Client: What surface does my nanobody cover on its target, an SH3 domain-containing protein from a Deltaproteobacteria bacterium?

The target sequence is: MRIIRIAAATTLIGALFSITGCSHKLVGRGGETTVSVFPSKKDFDNVMSMKSQGGAEGMVGGLGETFMARKVVGDTPVKVLSSDSEGDEIQVLQGPDAGLRGYVAKDNVD

The starting nanobody is: QVQLVESGGGLVQAGGSLRLSCAASGSIRSAFLTGWYRQAPGKQRELVAAIIIAGITFYADSVKGRFTLSRDNAKNTVYLQMNSLKPEDTAVYYCNVRTYRSYWGQGTQVTVSS

A model of the two together, with the target as the first chain:
Amino acid sequence: MRIIRIAAATTLIGALFSITGCSHKLVGRGGETTVSVFPSKKDFDNVMSMKSQGGAEGMVGGLGETFMARKVVGDTPVKVLSSDSEGDEIQVLQGPDAGLRGYVAKDNVD
Amino acid sequence: QVQLVESGGGLVQAGGSLRLSCAASGSIRSAFLTGWYRQAPGKQRELVAAIIIAGITFYADSVKGRFTLSRDNAKNTVYLQMNSLKPEDTAVYYCNVRTYRSYWGQGTQVTVSS
């Protein structure tokens, strides 16, 4: 699926569409092989706000990302716990980072 | 809410030193960024020095080696030690603390004369 279809196949009986816990994976962007997983949306917002300023503030934002975010390889399966317009709160399902919860940019989840 | 009270500005001769203080009304230990900006007449406000979460420090190139940022978490206070001051350091200096939102002091004037 790489459509967000929840596994529509939970046609068990279903019916009501569930929007939590869908099967997803992390996706690197811009040639990156890893995805930054931030400890919280607040940390994501702070980093992105600073990076958007460019210059010295942009460099400070980049340092913030480097030291705050955990880098998780692309194609890692995740569960989406919640979503908003900028990104998703996820939990890593497999691999060395299994169990990690954090916030990622919207385009880093397929 | 966090309130920031700045002090330590003033007039000083070139080559002299000043220490700016910024006392916060609440804990700044977990702030994303704690630091100082400055704005000289006719110029844009610029970042001077900051402590980022994880304890990493940043200094603008124009102040590296002359300014030292430190934080006293027990007193909820951040300091900017300014040594070897130059006339081009003349500006209003603003304390900034970023948590889930950004807080600013009212600014303190630093004037460096020849």
């Amino acid at each position: 699926m790489r459509i967000i279809r929840i596994a529509a196949a939970t046609t068990l009986i279903g019916a009501l569409f569930s929007i939590t816990g869908c099967s997803h994976k992390l996706v690197g962007r811009g040639g990156e092989t890893t995805v930054s997983v931030f400890p919280s949306k607040k940390d994501f917002d702070n980093v992105m706000s600073m990076k958007s300023q460019g210059g010295a503030e942009g460099m400070v934002g980049g340092l913030g990302e480097t030291f705050m975010a955990r880098k998780v390889v692309g194609d890692t399966p995740v569960k989406v716990l919640s979503s908003d317009s900028e990104g998703d709160e996820i939990q890593v399902l497999q691999g060395p980072d299994a169990g990690l919860r954090g916030y990622v940019a919207k385009d880093n989840v397929d | 809410q966090v309130q920031l009270v700045e002090s330590g500005g003033g007039l000083v001769q070139a080559g002299g030193s000043l220490r700016l203080s910024c006392a916060a009304s609440g804990s700044i230990r977990s702030a994303f960024l704690t630091g100082w900006y400055r704005q000289a007449p006719g110029k844009q406000r610029e970042l001077v020095a900051a402590i980022i979460i994880a304890g990493i420090t940043f200094y603008a190139d124009s102040v590296k080696g002359r300014f030292t940022l430190s934080r006293d978490n027990a007193k909820n206070t951040v300091y900017l030690q300014m040594n070897s001051l130059k006339p081009e350091d003349t500006a209003v200096y603003y304390c900034n603390v970023r948590t889930y939102r950004s807080y600013w002091g009212q600014g303190t004037q630093v004037t460096v004369s020849s």

Consultant: It covers a helical surface, polar around K42 and N46 and largely hydrophobic from V47 to M68, apart from residues such as E57. Numbering runs sequentially along each chain, without an antibody scheme. All structures and outcomes here are computed, and none is confirmed by experiment.

Client: With the start as the reference, what do L33I in CDR1 and F58G in CDR2 do?

Consultant: The predicted effect is strongly negative. In the reference, L33 lies against target M50, and F58 covers target A56 and V60. The variant has no reliable pose. Glycine strips away a hydrophobic ring, a plausible cause, but the swaps aren't separated.

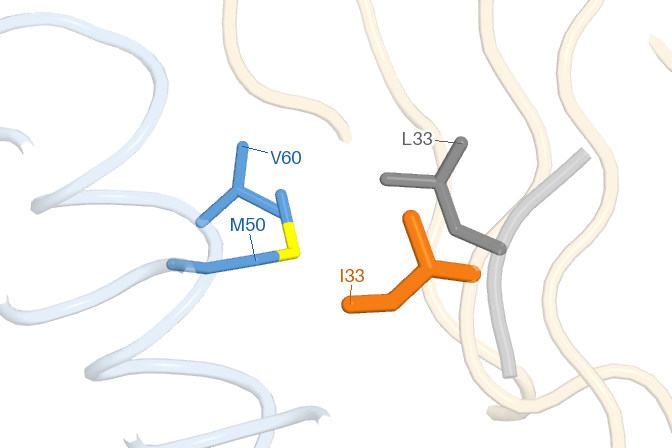
L33I beside target M50 and V60, with the old side chain gray, the new one orange and target residues blue. These views use one predicted model apiece and draw its polar contacts as dashes; only those that persist from model to model count as bonds in the text.

Client: What about F58G with I56W, also in CDR2?

Consultant: That is a much poorer predicted binder. I56 normally rests on target F67, but with tryptophan there, no convincing placement emerges. Both variants so far lack the F58 ring, which casts suspicion on that loss.

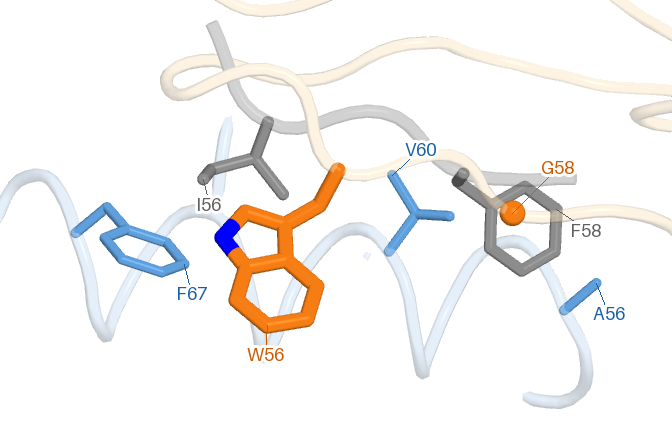
F58G and I56W with target A56, V60 and F67.

Client: And R98F with T99L in CDR3?

Consultant: The modelled interface deteriorates sharply. R98 leans on target M50, and the T99 backbone hydrogen-bonds to target N46. Both side chains become hydrophobic, and the pose is too uncertain to blame either.

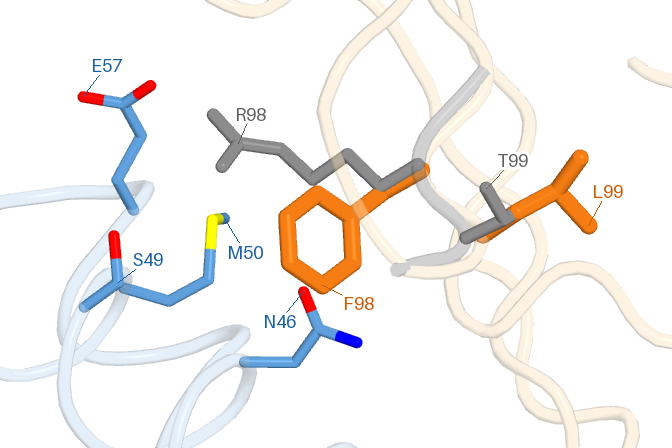
R98F and T99L laid onto the earlier design's pose, with target N46, S49, M50 and E57.

Client: How do I56V and T99I fare?

Consultant: The modelled interface improves, and this variant becomes the reference. The smaller V56 still meets target F67, and I99 keeps the bond to target N46, which needs only backbone atoms. These unchanged contacts don't explain the gain.

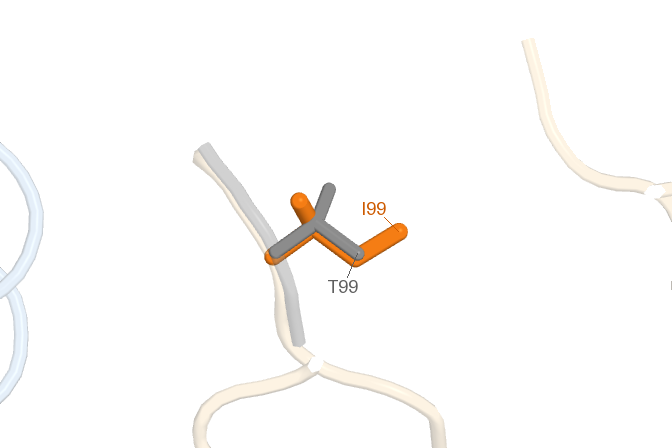
T99I, with no target residue near enough to draw.

Client: What happens with S30N and F32L in CDR1?

Consultant: The predicted effect is negative. S30 grazes target K42, while N30 finds no lasting partner. F32 nestles among target N46, V47, M50 and M68, whereas leucine only brushes N46, M50, V60 and G64. Gains elsewhere, including a hydrogen bond from Y100 to target D43, apparently can't offset the looser fit.

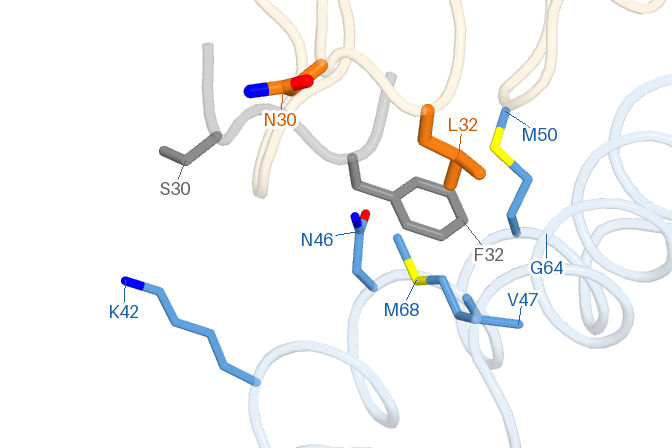
F32L and S30N with target K42, N46, V47, M50, G64 and M68.

Client: Suppose we take S30D with I53R in CDR2?

Consultant: This is a better predicted binder and the new reference. Like isoleucine, R53 lies against target M68, but its charged tip adds a salt bridge to target D43, despite the positive K42 nearby. Binder A54 also gains contact with target F67. D30 still only skims K42, so arginine is the likelier contributor.

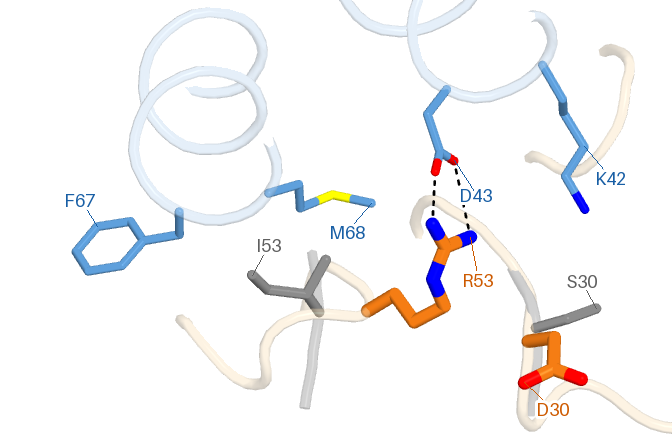
I53R and S30D with target K42, D43, F67 and M68.

Client: What comes of F32Y with L33F?

Consultant: The modelled interface deteriorates badly. Both original residues touch target M50, and with both enlarged the nanobody has no dependable pose. Crowding is possible, though I can't see where.

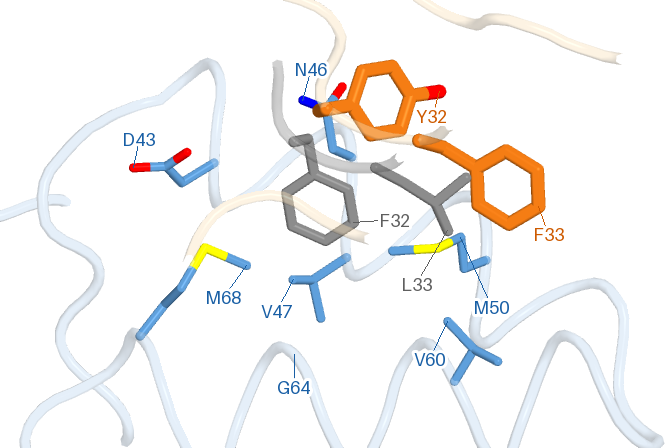
F32Y and L33F with target residues including V47, M50 and M68.

Client: And F32Y alone?

Consultant: Even alone, its predicted effect is strongly negative. Tyrosine keeps target N46, V47 and M68 but loses M50. I infer that the added hydroxyl sits poorly in this snug, mostly nonpolar site. It also means the previous result says little about L33F.

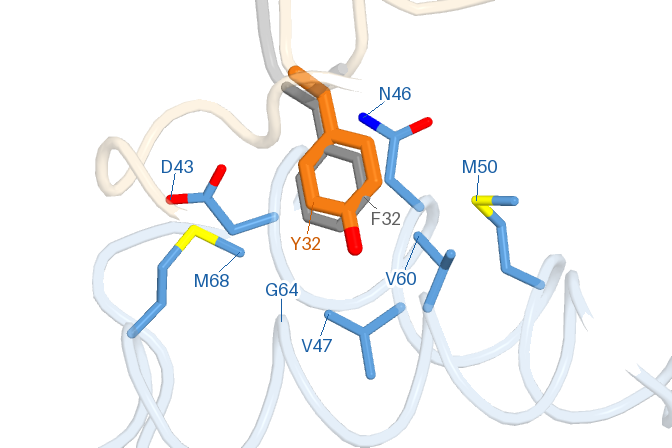
F32Y with target residues including N46, V47, M50 and M68.

Client: What does F58I do?

Consultant: It gives a far poorer predicted binder. In the current reference, F58 spans target A56, M59, V60 and L63. Isoleucine loses A56, and binder R53 comes away from target M68. Hydrophobicity alone seems insufficient here, and the ring's broad, flat shape probably matters.

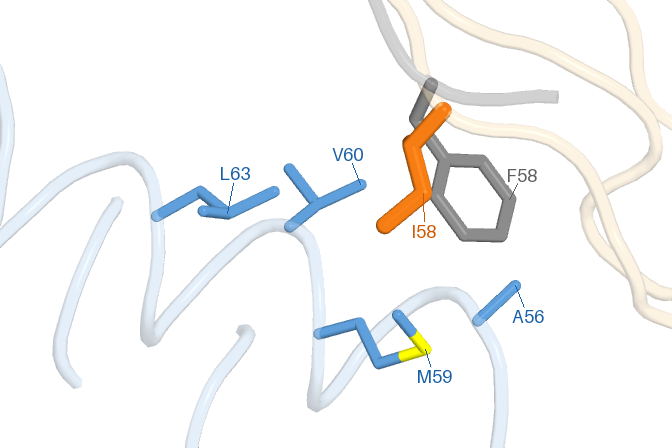
F58I with target A56, M59, V60 and L63.

Client: How about I99V and Y100W in CDR3?

Consultant: The predicted effect is about neutral, so the reference stays. V99 preserves the backbone bond to target N46. Y100 rests on target K42, and tryptophan adds contact with K41 and a hydrogen bond to D45. Those extras bring no net benefit in this pair.

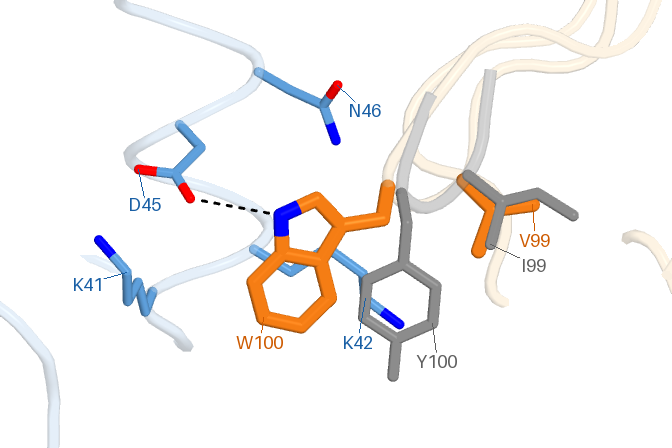
Y100W and I99V with target K41, K42, D45 and N46.

Client: And D30S with Y100F?

Consultant: The modelled interface is essentially unchanged, and we keep the reference. Serine gives up the faint touch on target K42, while F100 lies against that lysine as tyrosine does. Neither the D30 charge nor the Y100 hydroxyl seems essential, which supports I53R as the source of the earlier gain.

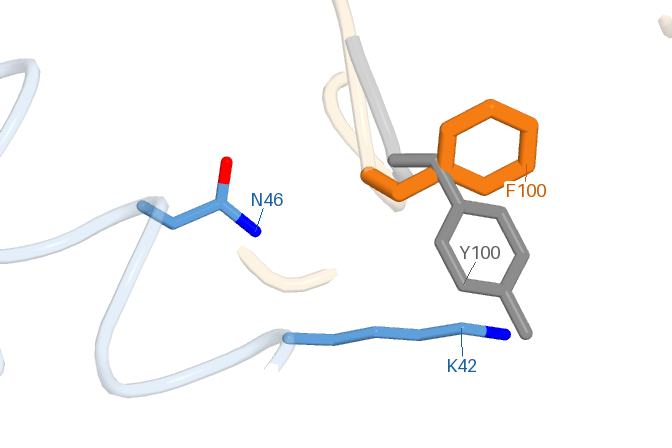
Y100F with target K42 and N46.

Client: What about F32L with A54W in CDR2?

Consultant: The predicted effect is heavily negative. F32 gives up its ring beside target V47, M50 and M68, while the small A54, next to target F67, becomes very bulky. No trustworthy pose results, and either swap could be responsible.

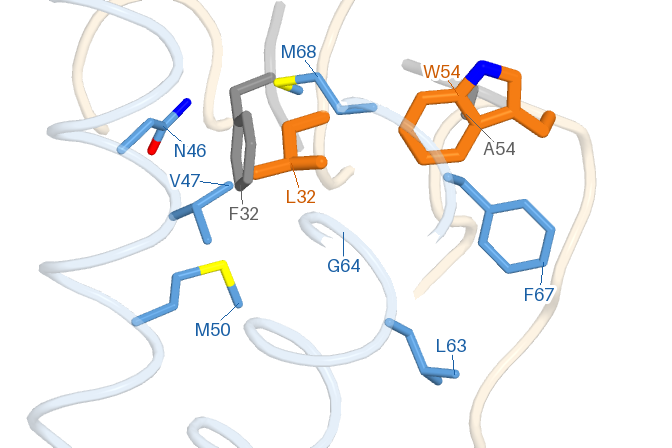
F32L and A54W with target residues including M50, F67 and M68.

Client: Where do V56I and R98F take us?

Consultant: To a much poorer predicted binder, with no settled placement. V56I merely restores the starting residue at target F67, so suspicion falls on R98F. In the reference, R98 contacts target M50 and hydrogen-bonds to N46, a bond phenylalanine's side chain cannot make.

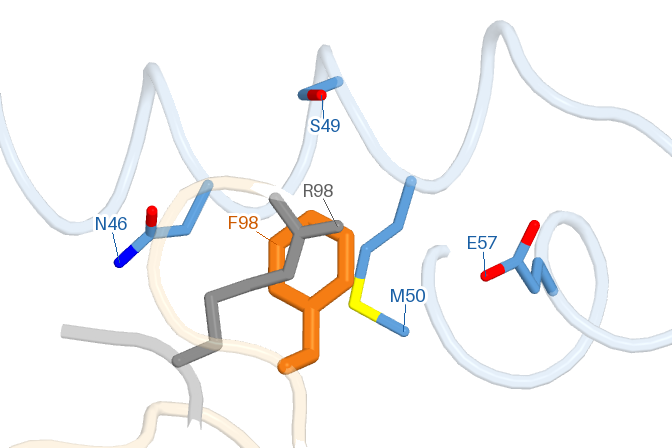
R98F with target N46, S49, M50 and E57.

Client: What if F32L and F58I come together?

Consultant: The modelled interface deteriorates severely, leaving no credible pose. The rings over target M50 and M68 and over M59 and L63 both give way to smaller, branched side chains. F58I is already very costly alone, so leucine's share is unclear.

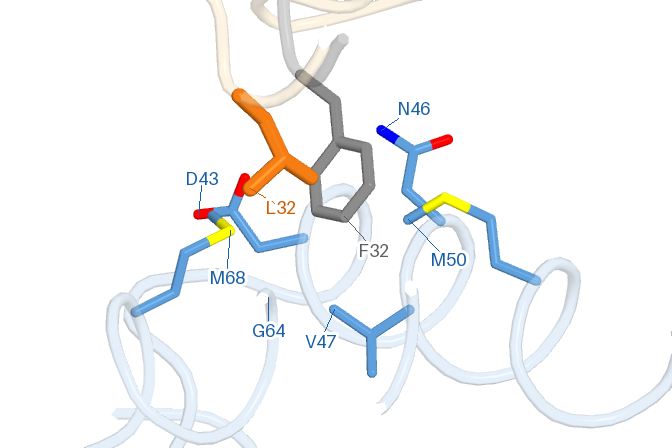
F32L with target D43, N46, V47, M50, G64 and M68.

Client: And L33A?

Consultant: The predicted effect is positive, making this the reference. Alanine gives up leucine's contact with target M50 and only grazes V60. Binder Y37 loses its hydrogen bond to target E57, but S102 forms one, and framework W104 settles against E57. Y37 also takes over target A56 from binder L47. Removing bulk may let the nanobody seat more comfortably.

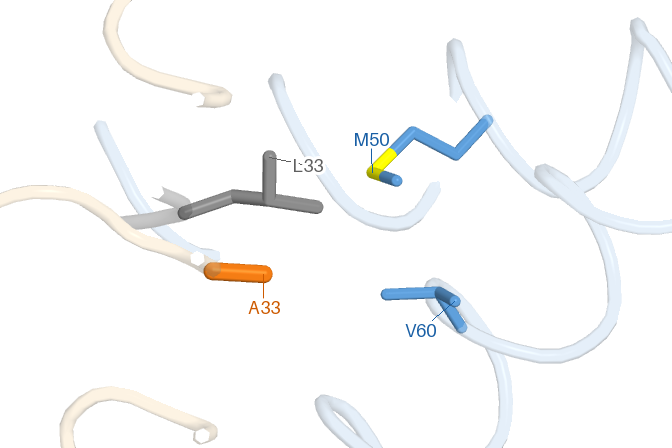
L33A with target M50 and V60.

Client: What do F32Y and F58M do on that background?

Consultant: They make a far poorer predicted binder. Y32 keeps target N46, V47, M50 and M68 and hydrogen-bonds to the G61 backbone, but loses D43. M58 retains target L63 and loses M59. Tyrosine fares badly even with M50 retained and a bond gained, though methionine may share the cost.

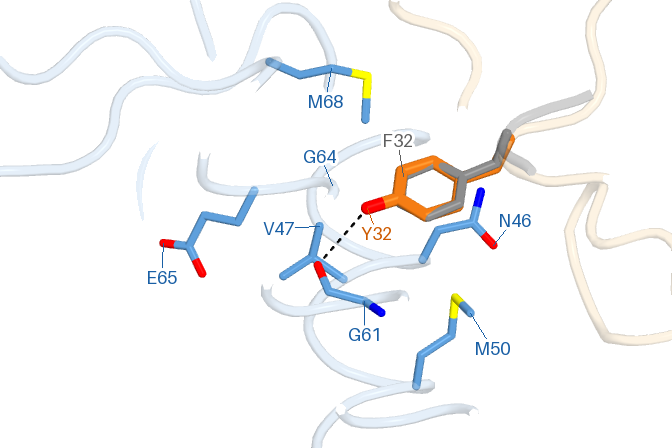
F32Y with target residues including M50, G61 and M68.

Client: Which design comes out best overall?

Consultant: The one carrying S30D, L33A, I53R, I56V and T99I. It is a much better predicted binder than the start, with a confidently modelled interface.

Its sequence is: QVQLVESGGGLVQAGGSLRLSCAASGSIRDAFATGWYRQAPGKQRELVAAIIRAGVTFYADSVKGRFTLSRDNAKNTVYLQMNSLKPEDTAVYYCNVRIYRSYWGQGTQVTVSS

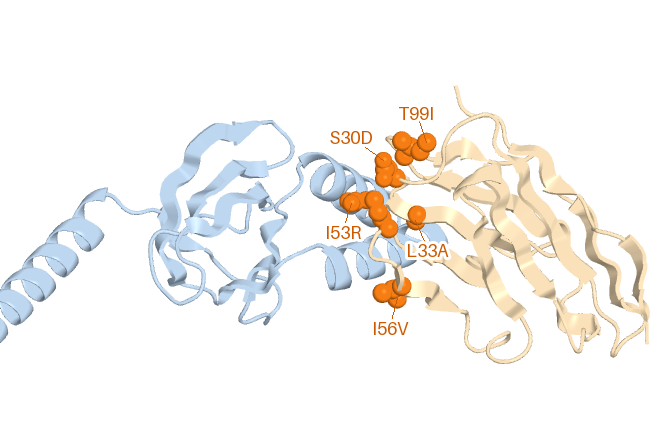
The final complex, with the target pale blue, the binder pale orange and side chains that differ from the start as orange spheres.

Client: So what does this target want from a binder?

Consultant: The predictions favor phenylalanine at binder position 32, against target V47, M50 and M68, and at 58, over target M59 and L63. They favor small alanine at 33 and a modest hydrophobic residue such as valine at 56, against target F67.

Around that core, they favor arginine at 53, bridging to target D43, and at 98, hydrogen-bonding to target N46 and S49, though neither is varied alone. Binder Y37, S102 and W104 surround target E57. Position 99 contributes through its backbone and accepts isoleucine or valine, 100 accepts different aromatic rings, and 30 seems to matter little.

The clearest things to avoid are tyrosine at 32 and isoleucine at 58. Leucine at 32, glycine or methionine at 58 and phenylalanine at 98 also look unfavorable, on evidence from paired swaps only.